The target was a bacterial HIT domain-containing protein: MRYPCTFCQIVSGETKAEIVYEDDEVLVFRNRLDWVPVMLLVIPKQHVTQEELWRDMGRVGEIAVRMGQEHCPKGFRLVSNFGLEALQSQEHGHVHVLGGAFLGEYA

The starting design was a 92-residue minibinder: SLVKEVSERNLKIMRQVVEKIKEDPDPEKTLEFMKKISGGPKQHYEVVKEDENTLMFKQKFVETDEKRYAVIETFLIEFDRKTKEARIRRGG

Folding the sequences together gives this model.
């Protein structure tokens, strides 16, 4: 049985998260892991796959850059993981915004 | 901190799953064990790879509340059927 989409539940309010930005098409929320000081997820509200998102980013790309600039003025990394070896954990398309400190090597 | 406590709890659960896999590397029994010890309707667990050499499980933890915001953490457990060794990997 497939599990409900966690990101859709955050969009609907069924699952609570710290919302950083929201408009009609895009939601940005904070993942409170302590790996780096800024860990944001920029997602389309519509449930699309990672591939579908990257085929048609809509406003997600622009907002991801804006979130990085606003929250990580000294630099940030944008990451999308595709597939098992990249540890993709969510099928709902998303872009991670990482920063707030010197970042390590890729992966 | 509460974030550190949540992550330490999650890792402890994953180490118990590793012990279960080493004892009996049966994917269905392992999924039932993961369901039992991780609990909660927001926790996701599944087999992501199964062949003659490798067994892999994915466990996603979602901790949320109205005041604390989301802690979303994913673990991948890779078990090598030939060496009987396991590896835990963390993702976001």
């Amino acid at each position: 049985m497939r599990y409900p989409c966690t990101f859709c539940q955050i969009v609907s309010g069924e699952t609570k998260a710290e919302i950083v930005y929201e408009d009609d098409e895009v939601l940005v929320f904070r993942n409170r892991l302590d790996w780096v000081p800024v860990m944001l997820l920029v997602i389309p509200k519509q449930h699309v796959t990672q591939e579908e998102l990257w085929r048609d980013m809509g406003r997600v790309g622009e907002i991801a850059v804006r979130m990085g600039q606003e929250h990580c003025p000294k630099g940030f990394r944008l990451v999308s993981n595709f597939g098992l070896e990249a540890l993709q954990s969510q099928e709902h398309g998303h872009v991670h915004v990482l920063g707030g400190a010197f970042l390590g090597e890729y992966a | 901190s509460l974030v550190k406590e949540v992550s330490e709890r999650n890792l402890k659960i994953m180490r118990q799953v590793v012990e279960k896999i080493k004892e009996d590397p049966d994917p269905e029994k392992t999924l039932e064990f993961m369901k039992k010890i991780s609990g909660g309707p927001k926790q996701h667990y599944e087999v992501v790879k199964e062949d003659e050499n490798t067994l892999m499980f994915k466990q996603k933890f979602v901790e949320t509340d109205e005041k604390r915001y989301a802690v979303i953490e994913t673990f991948l457990i890779e078990f090598d059927r030939k060496t009987k060794e396991a590896r835990i990997r963390r993702g976001g």

The site consisted mostly of target loops. The binder's third strand ran through it, with backbone hydrogen bonds from A70 to target R32 and from I72 to target N31. Binder H44 and Y45 met target Y3, while binder V48, M56 and L76 gathered around target L84. All effects on binding described here are computational estimates, which only experiments could confirm. Below, residues belong to the binder unless marked as the target's.

## Variant 1

K42S, H44F and G92K together came out far behind the starting design in the prediction. H44, on the first strand, had rested against target Y3, while loop residues K42 and G92 only grazed the site. Phenylalanine kept a ring but gave up histidine's hydrogen-bonding atoms, and lysine added bulk and charge near target W35. The variant could not be placed reliably on the target, so the cause remained open.

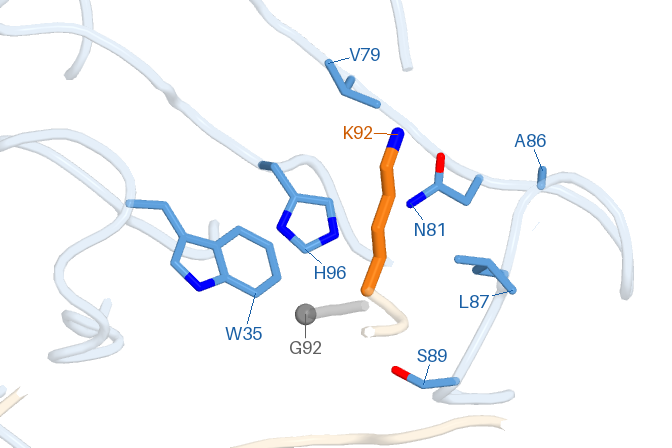
G92K laid onto the earlier design's pose, with the old residue gray, the new side chain orange, and target residues including W35, N81 and H96 blue. Only one of the repeated predictions is pictured each time, with dashes for its possible hydrogen bonds; only those that persist from model to model count as bonds in the text.

## Variant 2

The prediction put H44R, V48I and R90Q far behind the start. On the first strand, H44 had contacted target Y3 and V48 target L84, while R90, on the fourth, brushed target W35 and L87. A long, charged arginine may have suited position 44 poorly, but there was no dependable model of the complex to check.

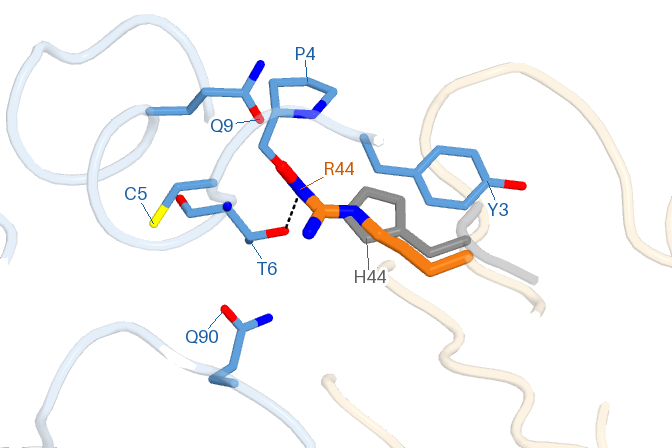
H44R near target Y3, P4 and T6.

## Variant 3

With V3I, L76G and R89H, the design fell far behind in the prediction. V3, in the first helix, had leaned on target R32, L33 and D34, and R89 had skimmed target L87. L76 had covered target L84 and L87 from the third strand. Glycine removed that hydrophobic side chain and may have loosened the strand, though the new binding mode was uncertain.

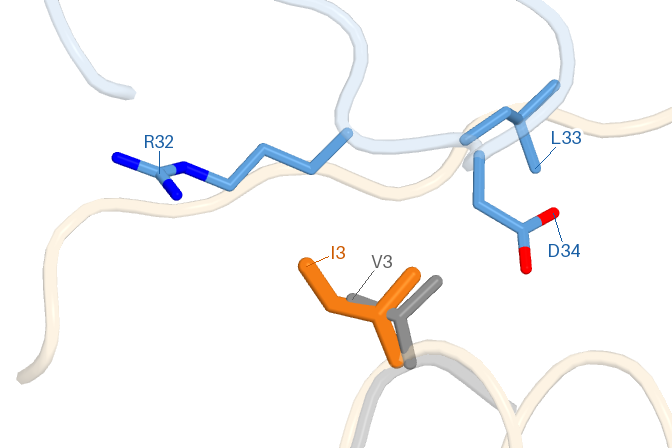
V3I beside target R32, L33 and D34.

## Variant 4

K60M, D65H and R68P also came out far behind in the prediction. On the second strand, K60 had hydrogen-bonded to target T6 and Q90, and D65 had grazed target K16. R68 had no consistent partner, but proline lacks a backbone NH and could have distorted the third strand. No trustworthy pose emerged to test this.

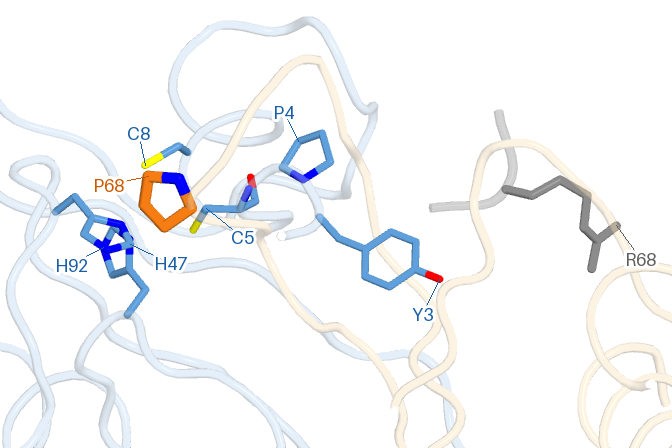
R68P laid onto the earlier design's pose, with target Y3, P4, C5 and C8.

## Variant 5

Combining V3Y, Y69V and G91Y left the design behind the start in the prediction. V3 and Y69 had both touched target R32, and G91 lay in the terminal loop near target W35 and L87. Every mutation changed side-chain size considerably, but without a reliable complex their effects could not be separated.

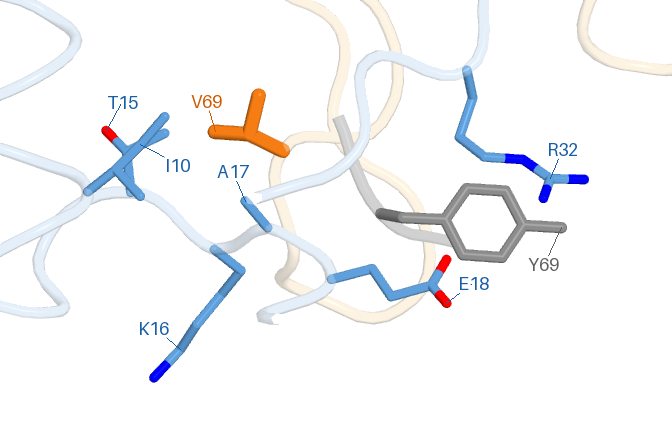
Y69V laid onto the earlier design's pose, near target K16, A17, E18 and R32.

## Variant 6

K60H, R90M and G91Y finished far behind in the prediction. K60 had bonded to target T6 and Q90, while R90 and G91 made glancing contact with target W35 and L87. The new contacts were unresolved. Both variants containing G91Y lost ground, perhaps because a ring crowded the chain's end, but neither tested it alone.

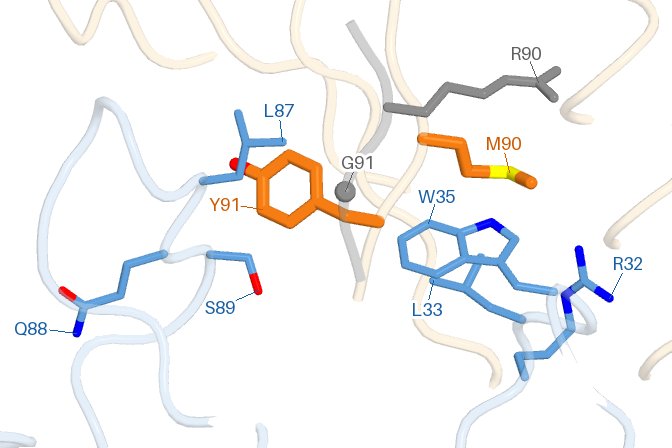
G91Y and R90M near target W35, L87 and S89.

## Variant 7

The variant carrying S7I, Y69I and A70D came out far behind in the prediction. S7, in the first helix, had been at the edge of target L33, Y69 against target R32, and A70 against target A17. Burying aspartate's charge beside that small nonpolar residue would probably be costly, although no credible pose showed where it went.

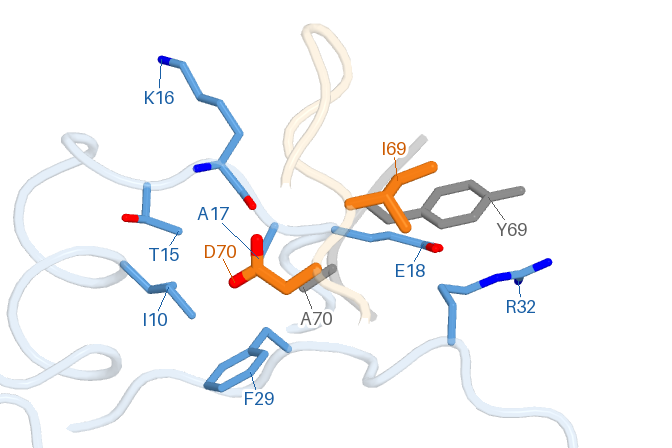
A70D and Y69I laid onto the earlier design's pose, with target I10, A17 and R32.

## Variant 8

Y45F, A70I and R90M trailed the start in the prediction. Y45 had met target Y3 through side-chain contact and a backbone hydrogen bond, both possible for phenylalanine. Isoleucine added bulk beside target A17, and methionine removed a charge near target W35. The variant's placement was uncertain, and the old contacts did not explain the loss.

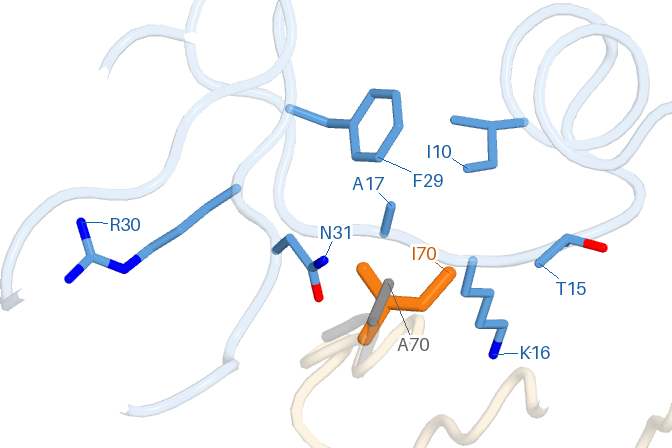
A70I among target I10, T15, A17 and F29.

## Variant 9

In the prediction, S7Q, Q43V and I72V came out behind the start. S7 and loop residue Q43 had been peripheral, whereas I72 lay against target F29. Valine is one carbon smaller and may have filled that hydrophobic space less well, though its contacts could not be established.

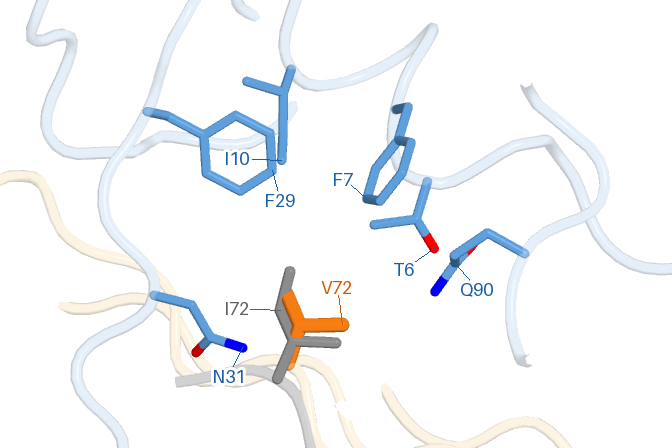
I72V near target F7, I10, F29 and N31.

## Variant 10

Y45Q, K58G and E66A put the design far behind in the prediction. The mutations removed the ring beside target Y3, a lysine near target Q88 and S89, and a negative charge near target K16. Glycine may also have destabilized the second strand, but no firm pose was available to distinguish these possibilities.

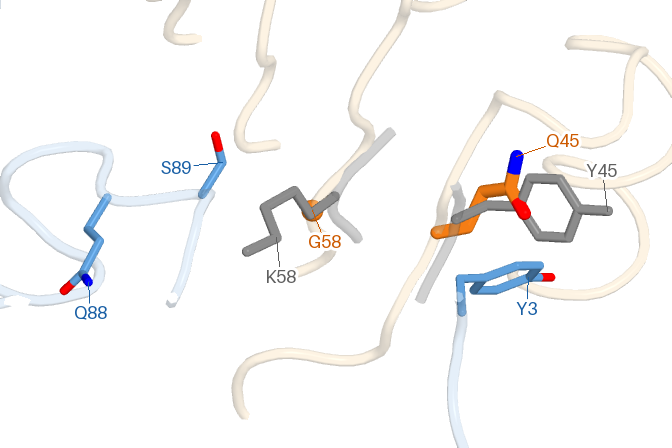
Y45Q and K58G with target Y3, Q88 and S89.

## Variant 11

V71T alone came out about level with the start in the prediction and was not kept. Threonine, similar in shape to valine, preserved this third-strand position's contacts with target R32 and L33 and added a hydrogen bond to the backbone of target R32. That bond may only have repaid the cost of taking a hydroxyl out of water.

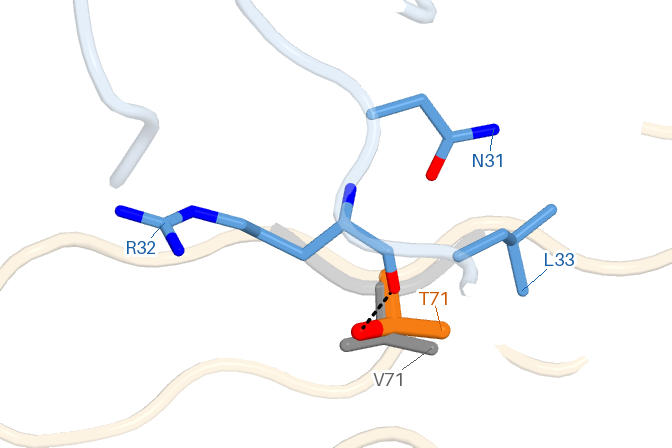
V71T beside target N31, R32 and L33.

## Variant 12

V48I, R68Y and Y69W landed behind the start in the prediction. V48 had touched target L84 and Y69 target R32, while R68 had no stable contact. Adjacent large rings may have been awkward on the third strand, but the complex was too uncertain to tell.

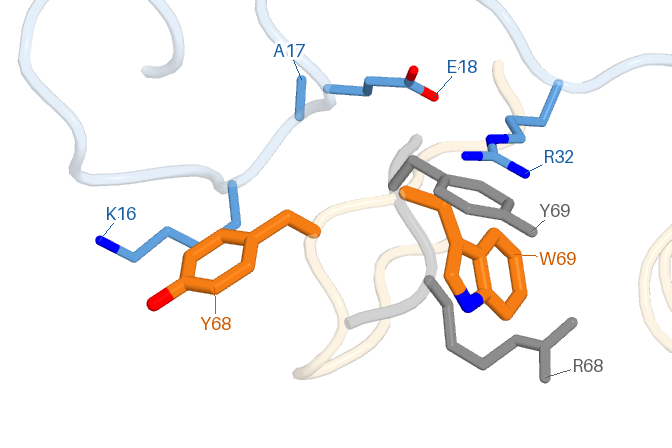
Y69W and R68Y near target K16, A17, E18 and R32.

## Variant 13

With Y45I, D65Q and I72F, the design came out behind in the prediction, leaving the start as the best design so far. Position 45 lost its ring beside target Y3, position 65 lost its charge near target K16, and position 72 gained a ring beside target F29. No reliable pose resulted. Together with I72V, this hinted that isoleucine's size suited position 72, though neither mutation was isolated.

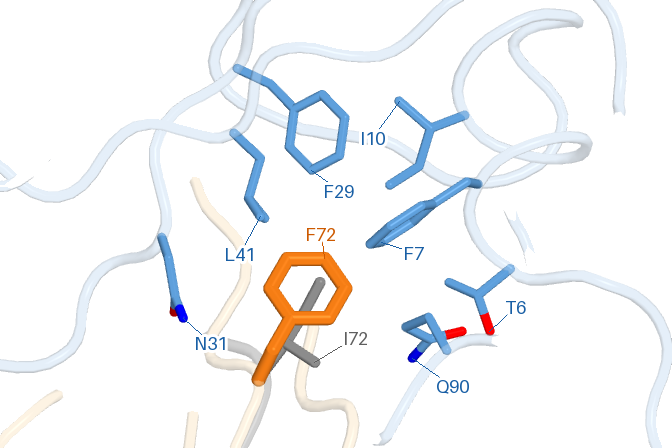
I72F among target F7, I10, F29 and L41.

## Variant 14

Q43N, K60T and V71F came out ahead in the prediction, and all were carried forward in the best design so far. N43, like the glutamine, only brushed target Y3. T60 gave up lysine's hydrogen bonds to target T6 and Q90, showing that they were dispensable here, and Y45 lost its packing against target Y3. F71 lay against target L33, where valine had touched target R32 as well. The ring may have covered the leucine better, but the contacts did not clearly explain the gain.

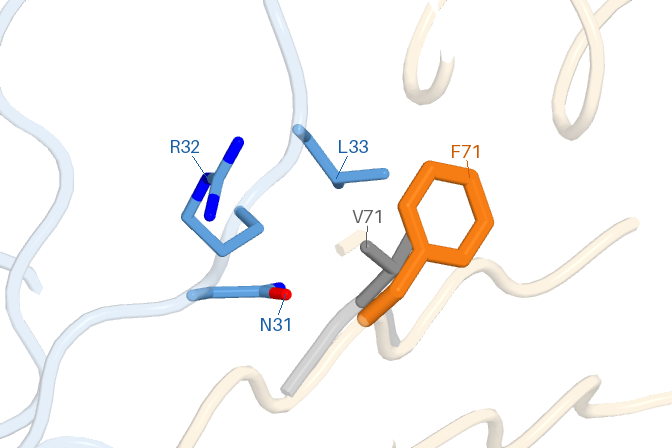
V71F beside target N31, R32 and L33.

## Variant 15

H44Q, added to variant 14, came out far ahead in the prediction and became the best design so far. Histidine had rested on target Y3 and hydrogen-bonded to the backbone of target P4. Glutamine kept both interactions and added a hydrogen bond to target T6, probably because its flexible amide can donate and accept at once.

Elsewhere, K42 gained a hydrogen bond to the backbone of target E14, and D65 formed a salt bridge with target R32 while approaching the like-charged target E18. V3 drew away from target L33 and D34, and V62 from target T6. A single mutation thus appeared to reseat much of the interface.

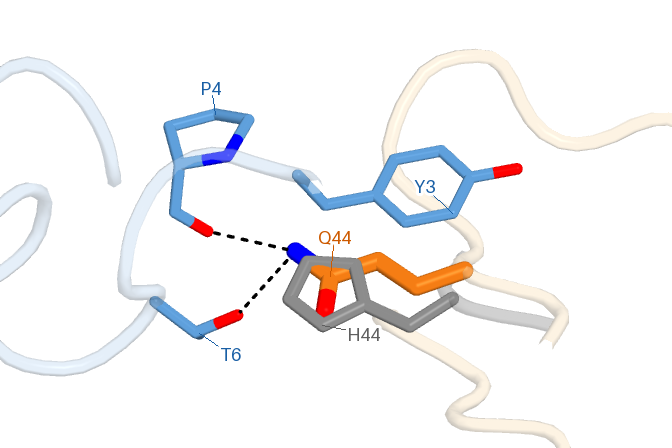
H44Q with target Y3, P4 and T6.

## Variant 16

Q44L dropped far behind variant 15 in the prediction and was discarded. Leucine merely grazed target P4 and T6, losing the hydrogen bonds to both and the contact with target Y3. The wider shifts seen with glutamine also reversed. Since the two side chains are similar in size, this comparison suggested that the polar amide was what mattered.

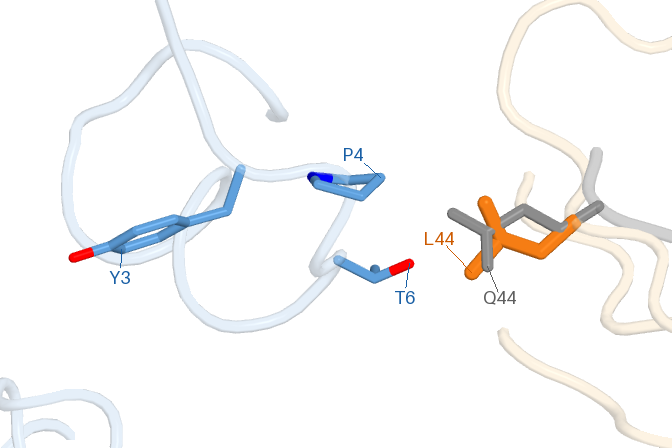
Q44L with target Y3, P4 and T6.

## Variant 17

The prediction placed K42S, D65W and R89G far behind variant 15. K42 had hydrogen-bonded to target E14 and T15, and D65 had paired with target R32, but neither replacement held a consistent contact. Glycine lost most of R89's contact with target L87, and the salt bridge from E66 to target R32 also disappeared. The lost polar interactions were a plausible cause, though no one mutation could be blamed.

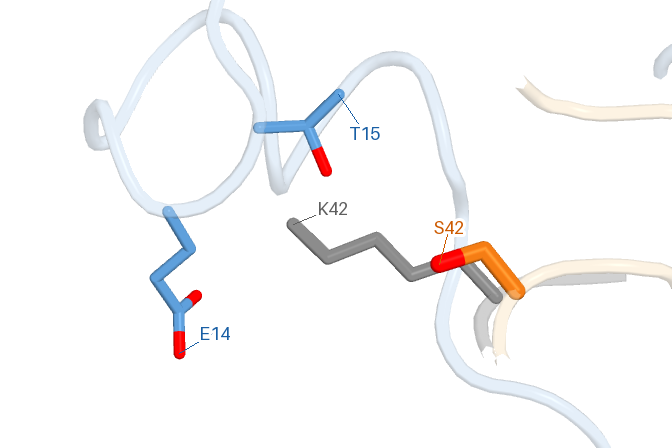
K42S near target E14 and T15.

## Variant 18

R68G, A70V and L76F moved ahead of variant 15 in the prediction, and all were kept in the best design so far. By this stage the backbone of A70 paired with target K16. Valine retained that bond and nestled among target I10, T15, K16 and A17. F76 reached both target L84 and L87, where leucine in variant 15 had reached only the latter. Position 68 stayed marginal, and K42 lost its bond to target E14.

Fuller hydrophobic packing probably helped, but the credit could not be divided. The earlier A70I variant had lost ground, which could reflect isoleucine's extra bulk or the different sequence around it.

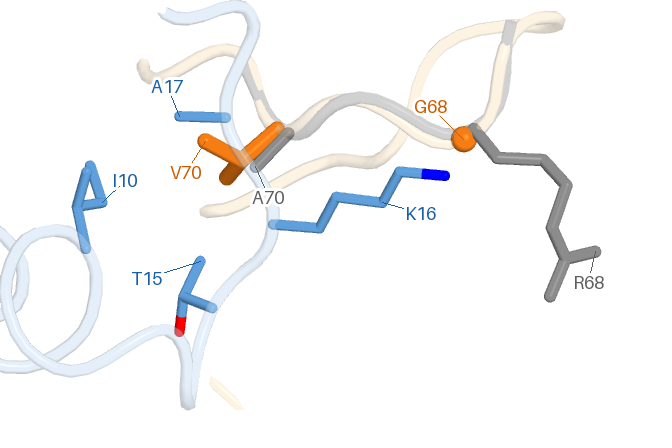
A70V and R68G with target I10, T15, K16 and A17.

## Variant 19

V3E, Y45L and E66W came out behind variant 18 in the prediction and were not kept. V3 had lain against target R32 and L33, but glutamate only skimmed the arginine despite its opposite charge. Tryptophan gave up E66's salt bridge to target R32, while L45 preserved the backbone hydrogen bond to target Y3. The unmutated Q44 also lost its bonds to target P4 and T6, suggesting that the disturbance spread across the site.

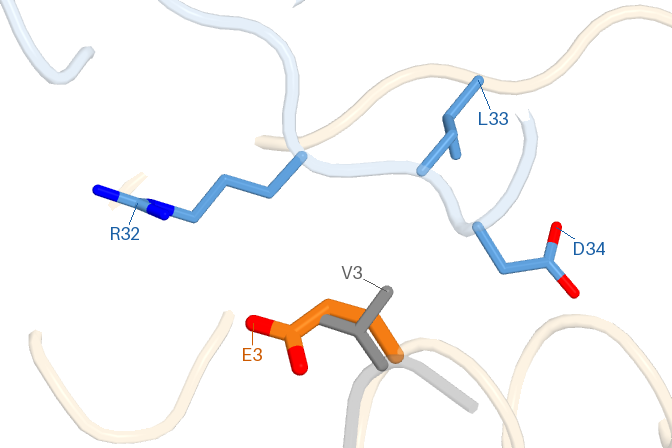
V3E beside target R32, L33 and D34.

## The design and its interface

The best design overall was variant 18, far ahead of the start in the prediction, carrying Q43N, H44Q, K60T, R68G, A70V, V71F and L76F.

Its sequence was: SLVKEVSERNLKIMRQVVEKIKEDPDPEKTLEFMKKISGGPKNQYEVVKEDENTLMFKQTFVETDEKGYVFIETFFIEFDRKTKEARIRRGG

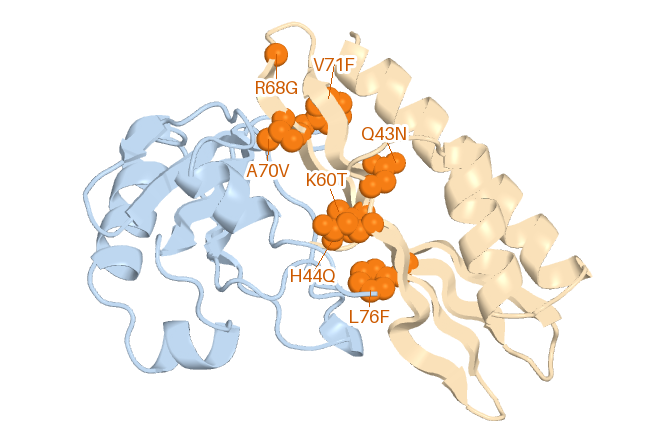
The final complex, with the target pale blue, the binder pale orange, and side chains that differ from the start as orange spheres.

The predictions most clearly favored glutamine at position 44, lying against target Y3 and hydrogen-bonding to target P4 and T6. They also favored a third strand joined by backbone bonds to target K16 and N31, with medium-sized hydrophobic side chains at V70 and I72. A hydrophobic patch of V48, M56 and F76 covered target L84 and L87. Acidic D65 and E66 paired with target R32, nonpolar V3 met target R32 and L33, and the small terminal G92 made backbone bonds to target N81, L87 and S89. These preferences were less certain than that for Q44, because they rested on modelled contacts and combined mutations.

The predictions disfavored leucine at position 44 and, more tentatively, tryptophan in place of either acid, aspartate at 70, glycine at 58 or 76, proline at 68, and bulky residues at 91 or 92. Overall, they favored hydrogen bonding at the target's N-terminal segment, negative charge beside target R32, and close hydrophobic cover over target I10, L84 and L87.